Designing a helical minibinder against GrpE

A site built mainly from helices poses a problem of fit and solvation: a binder must match an uneven surface of nonpolar and charged side chains, and make up for the interactions with water that it displaces. Here the target was the protein GrpE from Rickettsiales, and the binder was a 64-residue design with two helices. Every structure and binding outcome below was computed rather than measured.

Target sequence: MEEILDIQNIEVKSDENKIIEPKKGEPADEINPIEIVKNLQEQVNELQDKLLRQLAEVENIRTRSAKMVDEARDYSISGFAKDMVPVMDNLSRALEHIPENLDVSALNVIEGVKMTQNELISVFKKHALEPINPQVGEKFDYHSHHAISQIVTDQQEPGTIVQTMQVGYKIKDRLIRAATVAVAKKE

Starting binder: DDDDDDDDDDDDDNIEVVEEFKAKMAAILEIIIFLLEELMRSGVLDDEPYELLEKTKNRARALI

The two are predicted to dock like this:
């Protein structure tokens, strides 16, 4: 019966399937090494693919984390800055209502106040806290502006700003307060 | 490996930014309050500018 397997040599042609069959490969150490190498290579490929996916995920997490840290740093002052905004408004408004006929002593104090206001603005700018003060004729931007009135006019395109009623403020891309504006409306 | 140290440094930087901002603002607000009080004592202001300056002073003091 075992010599029947020798007869399989007569089937010499492309009997890869029969070699694979060698009776479940019990004494086939050579076949076992080949199958082991193939299995290990597949495992290596799978592990390499998993490694690449994990590296990509780590990079995505690192990028998101770095962005979150940068944003937290940039906006760390937003609570206090929001409380400062009314002070800036009132200071500017008060300076606009100062009588023109003041003596030199009072004018010197007012000039000191204006210089100190400029220092406030400088500190705001150092921390990326910037005013939103759109110019006349600028397009209305619902993201940064709040329209409280519409003015009928033919001197500007509809939807452009006629007047800024209250200056807004932002820190980079984060809105602290929208600018309050009047926009042009078509007759 | 050393991510913890980096994170700690970032948190310290945020605290320093806030404290630096508050300290500078407080110093400037004290100067503004002093100047506004001197202007209000001068007696040269009409009621409207006086009330605006008083409101400004009170808001500034509340932030300190």

A script chose the swaps, applying each set to the running best, which at first was the starting binder. Residues numbered up to 64 below belong to the binder, and all those with higher numbers belong to the target.

Variant 1. L52Y replaced a second-helix leucine that rested against the target's Arg93 and Ala94. Carrying it, the modelled complex appeared about as stable as the running best, and the swap was not kept. Tyr52 had the same partners, and Thr56 gained a hydrogen bond to the backbone of Leu91. The ring apparently fitted without adding much.

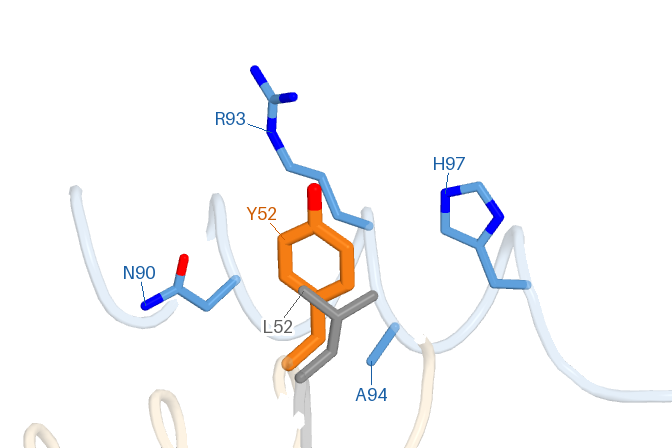
L52Y beside target Arg93 and Ala94, with the old side chain gray, the new one orange and target residues blue. The close-ups each come from a single predicted structure, whose polar contacts are dashed; the discussion ignores those that don't recur across predictions.

Variant 2. N14L+E20L+I28V+E48Q was built from the running best, where Asn14 touched Arg73, Glu20 had no steady partner, Ile28 met Glu119 and Leu120, and Glu48 hydrogen-bonded to His97. It was predicted to be the weaker binder and was dropped. Leu14 added Ala72, but the shorter Val28 lost Glu119 and Gln48 lost the hydrogen bond. Either loss may have mattered.

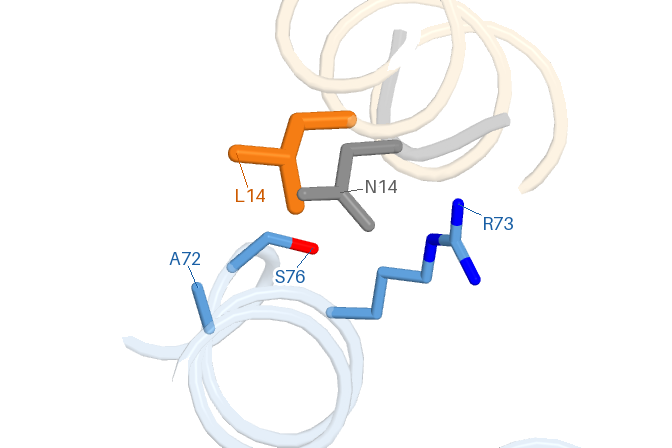
N14L beside target Ala72, Arg73 and Ser76.

Variant 3. V17A+F21I+I28N+L63Q changed the marginal Val17, Ile28 again, Phe21 amid Ile77, Phe80, Val123, Phe124 and His127, and Leu63 against Phe80, Asp83 and Met84. The model said these swaps greatly weakened the interface, and they were discarded. No reliable bound arrangement emerged. Removing a ring while putting amides against nonpolar surface probably cost too much packing.

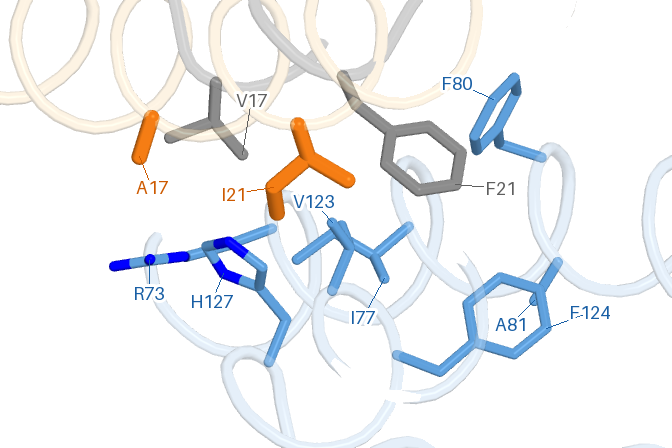
F21I+V17A near target Ile77, Phe80, Phe124 and His127.

Variant 4. I28L alone altered the first-helix isoleucine lying on Glu119 and Leu120. With it, the predicted complex appeared more stable, and this variant became the running best. Leu28 kept both partners and also reached Thr116. Leucine matches isoleucine in size but branches farther from the backbone and favors helices more, so shape or helix stability could explain the gain.

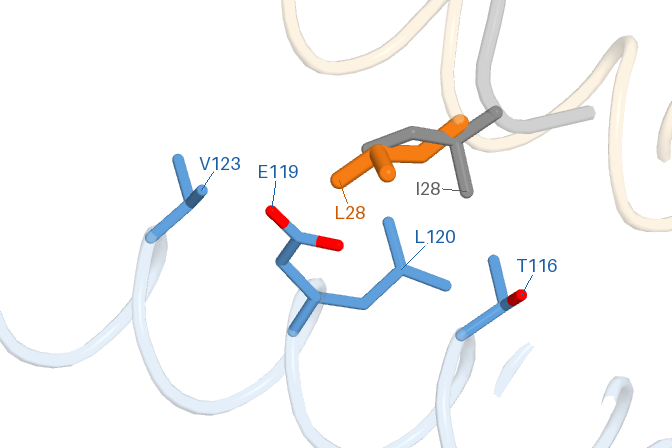
I28L beside target Thr116, Glu119 and Leu120.

Variant 5. M25E+I31M+E48D was made from a design whose Met25 sat among Phe80, Met84, Leu120, Val123 and Phe124, while Ile31 touched Thr116 and Glu48 grazed His97. It was a far weaker binder in the prediction and was set aside. Its placement was uncertain. The likeliest cause was a carboxylate facing a wholly nonpolar pocket, although M25E was not tested alone.

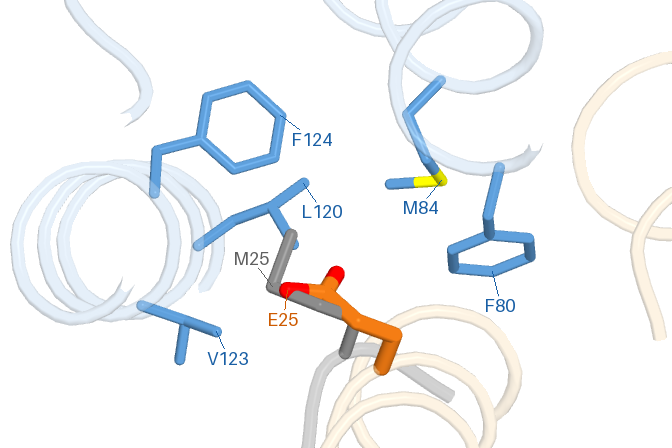
M25E among target Phe80, Met84, Leu120 and Phe124.

Variant 6. E20K reversed the charge of a first-helix residue with no lasting target contact. The model said it left the interface intact, and the running best stood. Lys20 also found no partner, which probably explained the indifference. Nearby Lys24 gained a salt bridge to Glu119 without evident benefit.

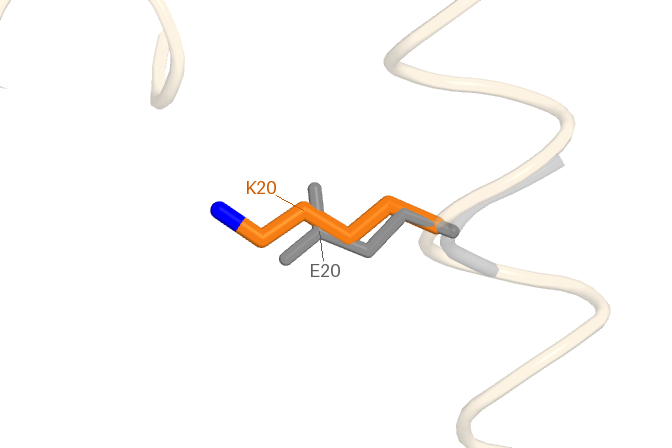
E20K, with no target residue close enough to be drawn.

Variant 7. M25Y+V44L+R59W changed the pocket methionine, the loop valine on Leu102 and the second-helix arginine on Pro86. Carrying these swaps, the computed complex appeared far less stable, so none was kept. The binder could not be placed with confidence. All the new side chains were bulkier, and a rigid tyrosine may have fitted poorly where flexible methionine had lain.

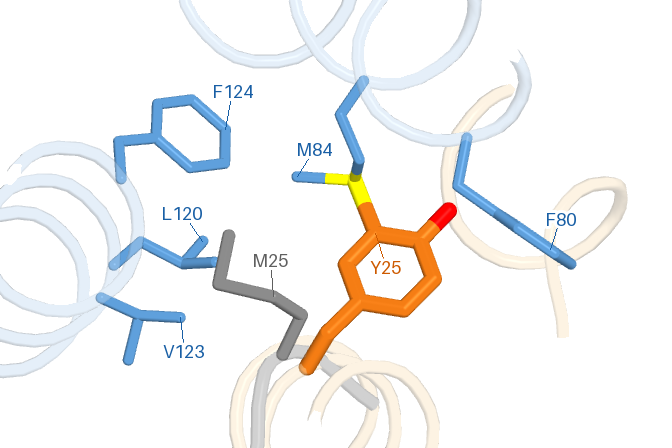
M25Y among target Phe80, Met84, Val123 and Phe124.

Variant 8. L28I+I32E+L53E+A60Q undid the earlier leucine swap and changed Ile32 (against Leu91, Thr116 and Leu120), Leu53 (on Ala94) and Ala60 (just brushing Val87). The variant was predicted to bind far more weakly and was dropped. It gave no trustworthy contacts to inspect. Burying glutamates against uncharged surface is costly, and that plausibly outweighed the reversion at position 28.

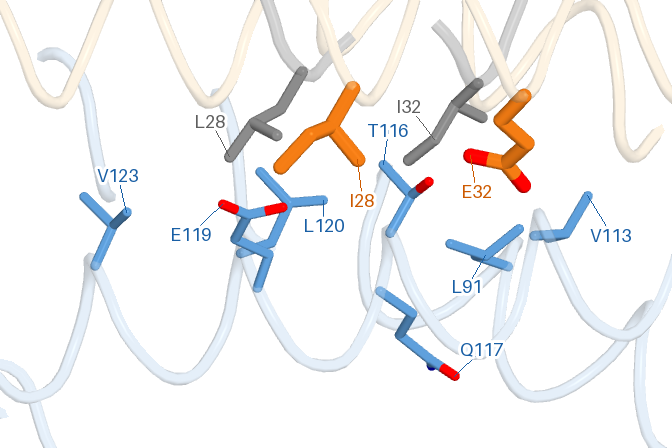
L28I+I32E laid onto the earlier design's pose, near target Leu91, Thr116 and Leu120.

Variant 9. N14G+I32P+L35F fell entirely in the first helix, where Asn14 met Val69 and Arg73, Ile32 lay against Leu91, Thr116 and Leu120, and Leu35 covered Val109, Gly112 and Val113. According to the model, the set severely weakened the interface, and it was rejected. The bound geometry was unresolved. Glycine loosens helices and proline lacks a backbone amide hydrogen, so distortion at these positions was possible, as was crowding by Phe35.

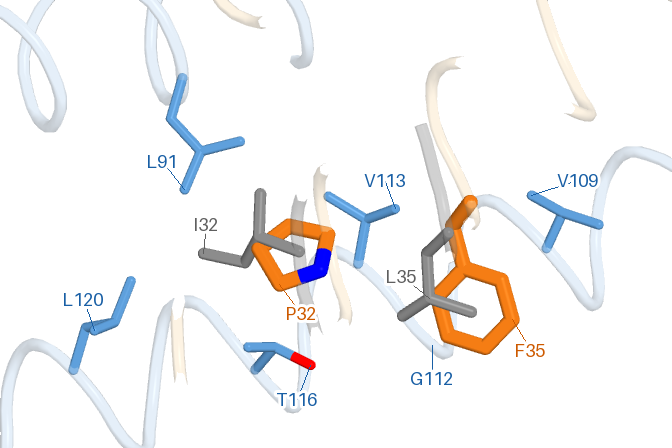
L35F+I32P near target Leu91, Val109, Val113 and Thr116.

Variant 10. N14I+I15R+P49I+L53M replaced Asn14 on Val69 and Arg73, the unpartnered Ile15, Pro49 at the fringe of His97 and Pro99, and Leu53 on Ala94. The modelled complex appeared more stable, and all four swaps were carried forward. Ile14 lay on Ala72 and Arg73, Ile49 settled against His97, Met53 retained Ala94, and Arg15 stayed free. Elsewhere, Asp10 gained Val69, Leu39 gained Val109 and Leu52 gained Asn90, while Val18 lost Arg73. Better peripheral packing may have helped, but no single swap could be credited.

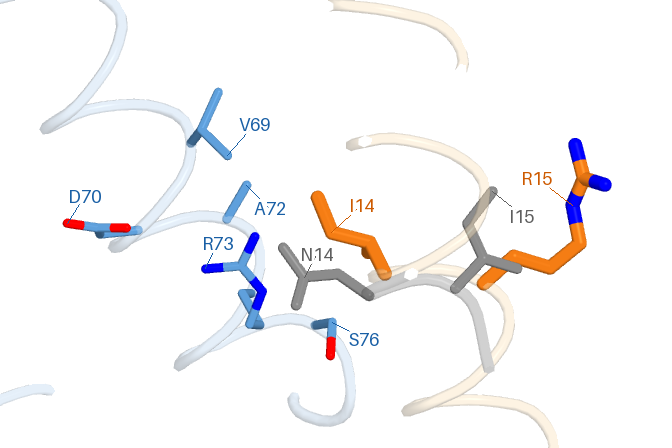
N14I+I15R near target Val69, Ala72 and Arg73.

Variant 11. L35P+L45V+I49L was built from this new running best, with Leu35 on Val109, Gly112 and Val113, loop residue Leu45 unengaged, and Ile49 on His97. Predicted binding was neither clearly stronger nor weaker, and the swaps were not adopted. Pro35 held only Val113, whereas Leu49 spread over Ala94, His97 and Ile98. Ile32 lost Leu120, and Met53 lost Ala94. Gains may have offset losses, though the contacts did not explain why a helical proline was tolerated.

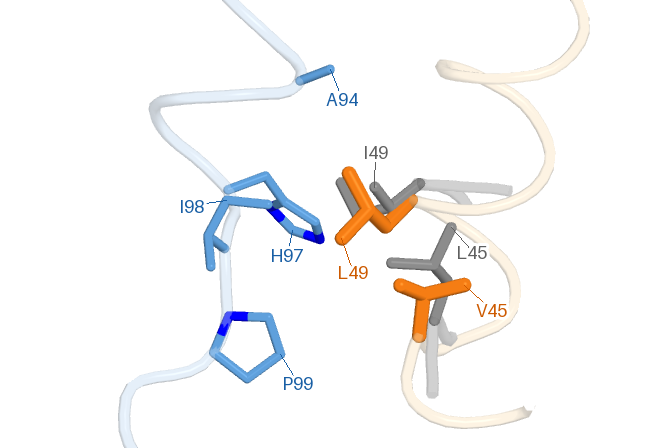
I49L+L45V near target Ala94, His97 and Ile98.

Variant 12. L28F+R59M+A60P altered Leu28 on Thr116, Glu119 and Leu120, Arg59 on Pro86, and Ala60 near Val87. The model said the interface was much weakened, and the running best stayed. No dependable complex was obtained. The ring might have been too large for position 28, or proline might have disturbed the second helix.

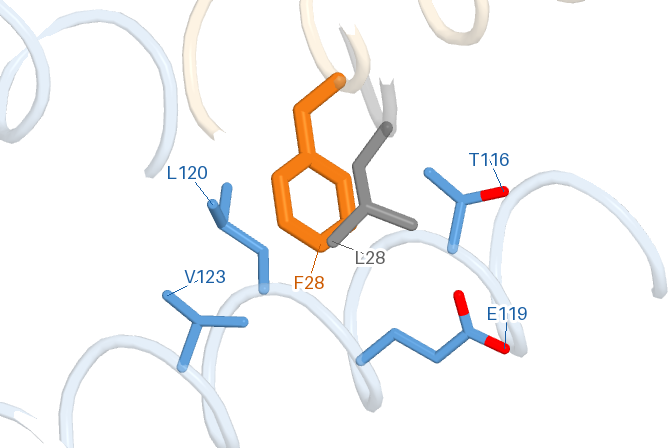
L28F beside target Thr116, Glu119, Leu120 and Val123.

Variant 13. F21D+K22V+M25I+L39W changed Phe21, Lys22 and Met25, which all touched Phe80, and Leu39, which lay on Ala106, Val109 and Ile110. Carrying them, the predicted complex appeared far less stable, and they were discarded. Asp21 formed a salt bridge with Lys126 and a hydrogen bond to His127, but gave up Ile77, Phe80 and Phe124. Val22 disengaged, Ile25 lost Met84, and Trp39 lay against Ala94, Leu95, Ile98 and Ile110. The new interactions seemingly could not repay the lost nonpolar packing.

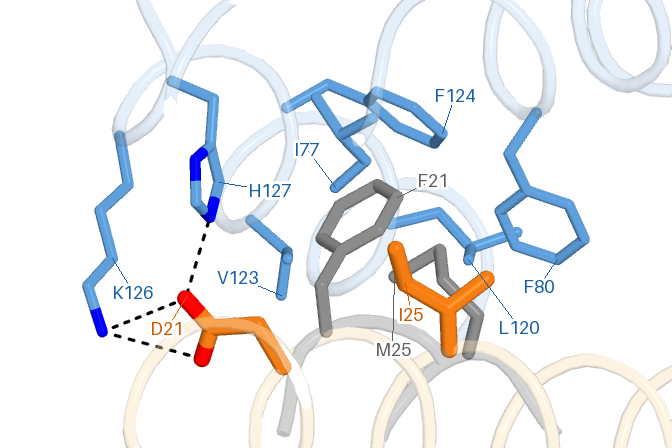
M25I+F21D near target Phe80, Phe124, Lys126 and His127.

Variant 14. The V44K variant replaced only the loop valine touching Leu102. It was expected to bind about as well as the running best and was not retained. Lys44 kept Leu102 and formed a salt bridge with Asp103. Such pairs often gain little when water competes for both charges, which may have applied here.

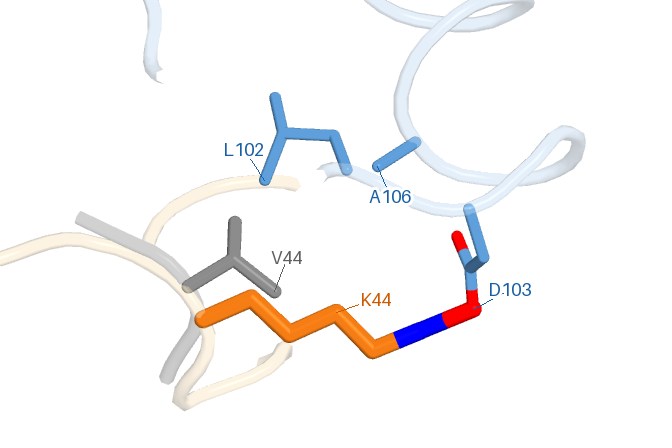
V44K beside target Leu102, Asp103 and Ala106.

Variant 15. F21Y added a hydroxyl to the ring lying among Ile77, Phe80, Val123, Phe124 and His127. The model said this greatly weakened the interface, so phenylalanine stayed. Tyr21 kept most partners but lost Phe124, and Leu63 came away from Phe80. Because this swap stood alone, it suggested a pocket with little room or hydrogen-bonding opportunity for an added polar group.

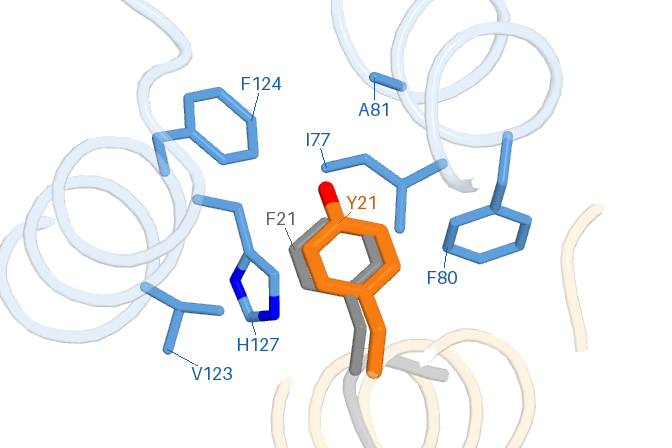
F21Y among target Ile77, Phe80, Phe124 and His127.

Variant 16. K24E reversed a first-helix lysine that touched Val123 and lay near the like-charged Lys126. With this swap, the computed complex appeared about as stable as before, and Lys24 remained. Glu24 preserved the Val123 contact and paired with Lys126. Solvent probably screened these charges enough to make their sign unimportant.

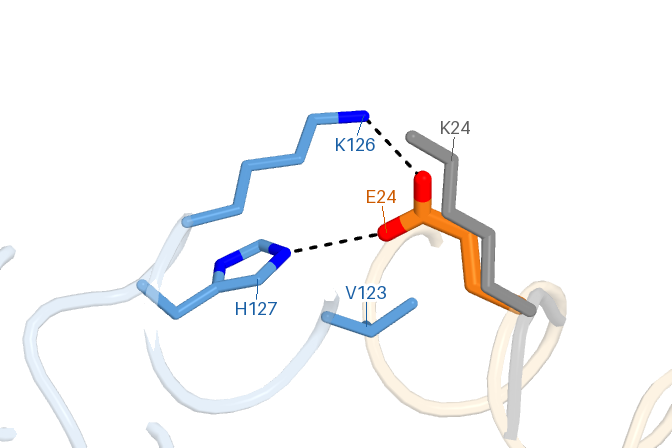
K24E beside target Val123, Lys126 and His127.

Variant 17. V18Y+I32L+L52Y was built with Val18 on Ser76, Ile32 on Leu91, Thr116 and Leu120, and Leu52 on Asn90, Arg93 and Ala94 as its starting point. It was predicted to be the stronger binder and became the running best. Tyr18 kept Ser76, Leu32 kept Leu91 and Thr116, and Tyr52 kept Arg93 and Ala94. Leu36 gained Val113, Ile49 gained Ile98 and Lys55 gained Asn90, while Ile31 left Thr116 and Thr56 left Asn90. The benefit may have come from this wider repacking. L52Y alone had been neutral in an earlier background, and the other swaps were never isolated.

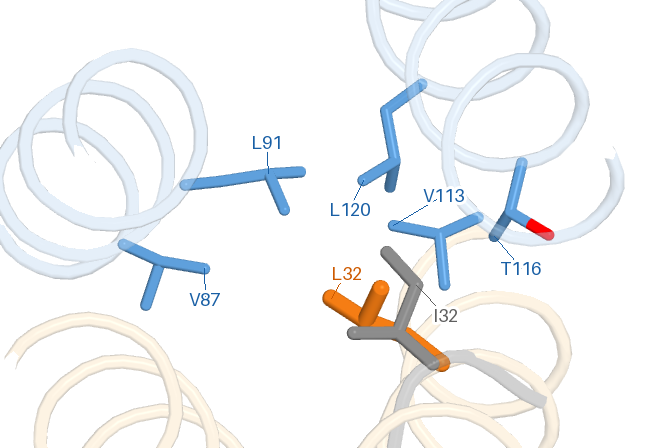
I32L near target Leu91, Val113, Thr116 and Leu120.

Variant 18. K24E was applied again, now to the updated running best, where Lys24 still touched Val123. The model said it left the interface about as strong, and it was not kept. Both Glu24 and Glu20 formed salt bridges with Lys126, again suggesting that charge pairing here was worth little.

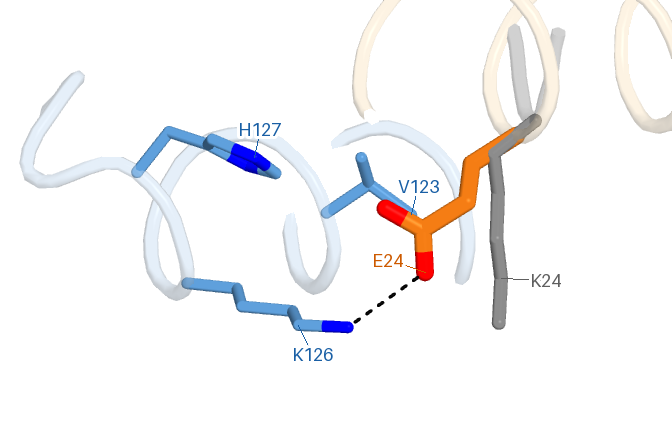
K24E near target Val123, Lys126 and His127.

The overall best was variant 17, which carried N14I+I15R+V18Y+I28L+I32L+P49I+L52Y+L53M relative to the start. It was predicted to bind far better than the starting design, with a confidently modelled interface.

Final binder: DDDDDDDDDDDDDIREVYEEFKAKMAALLEILIFLLEELMRSGVLDDEIYEYMEKTKNRARALI

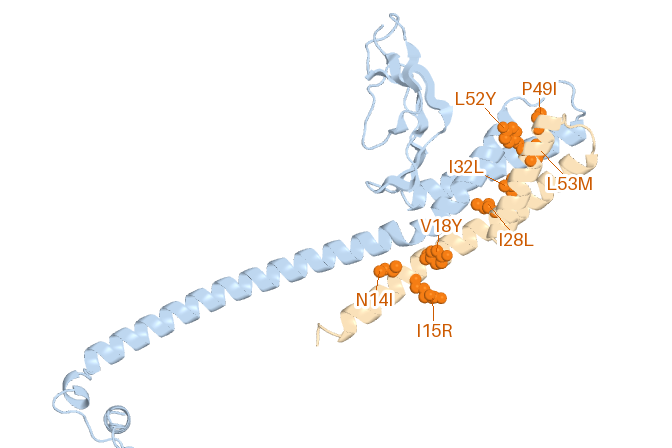
The final complex, with the target pale blue, the binder pale orange and side chains that differ from the start as orange spheres.

For this target, the predictions favored a continuous nonpolar face on the binder's first helix. At its center, Phe21 and Met25 engaged the target patch around Phe80, Val123 and Phe124. Position 21 did best with an unsubstituted aromatic ring and position 28 with leucine, each supported by a single swap. Flexible methionine at 25 and an aliphatic residue at 32 were also favored, though only combined swaps tested them. Leucines at 35, 36 and 39 extended the face toward Val109 and Val113. Nonpolar residues at 14, 49 and 53, tyrosines at 18 and 52, and Thr56 and Leu63 supplied surrounding contacts whose individual worth remained uncertain.

The predictions argued against even an added hydroxyl at position 21. They also disfavored combinations that put charged or polar groups at 21, 25, 28 or 32, rings at 25 or 28, or proline at 32 or 60, although one with proline at 35 was tolerated. Extra salt bridges from positions 20, 24 and 44 brought no clear predicted gain, so the favored approach was to preserve the nonpolar center and refine the shapes of the side chains around it.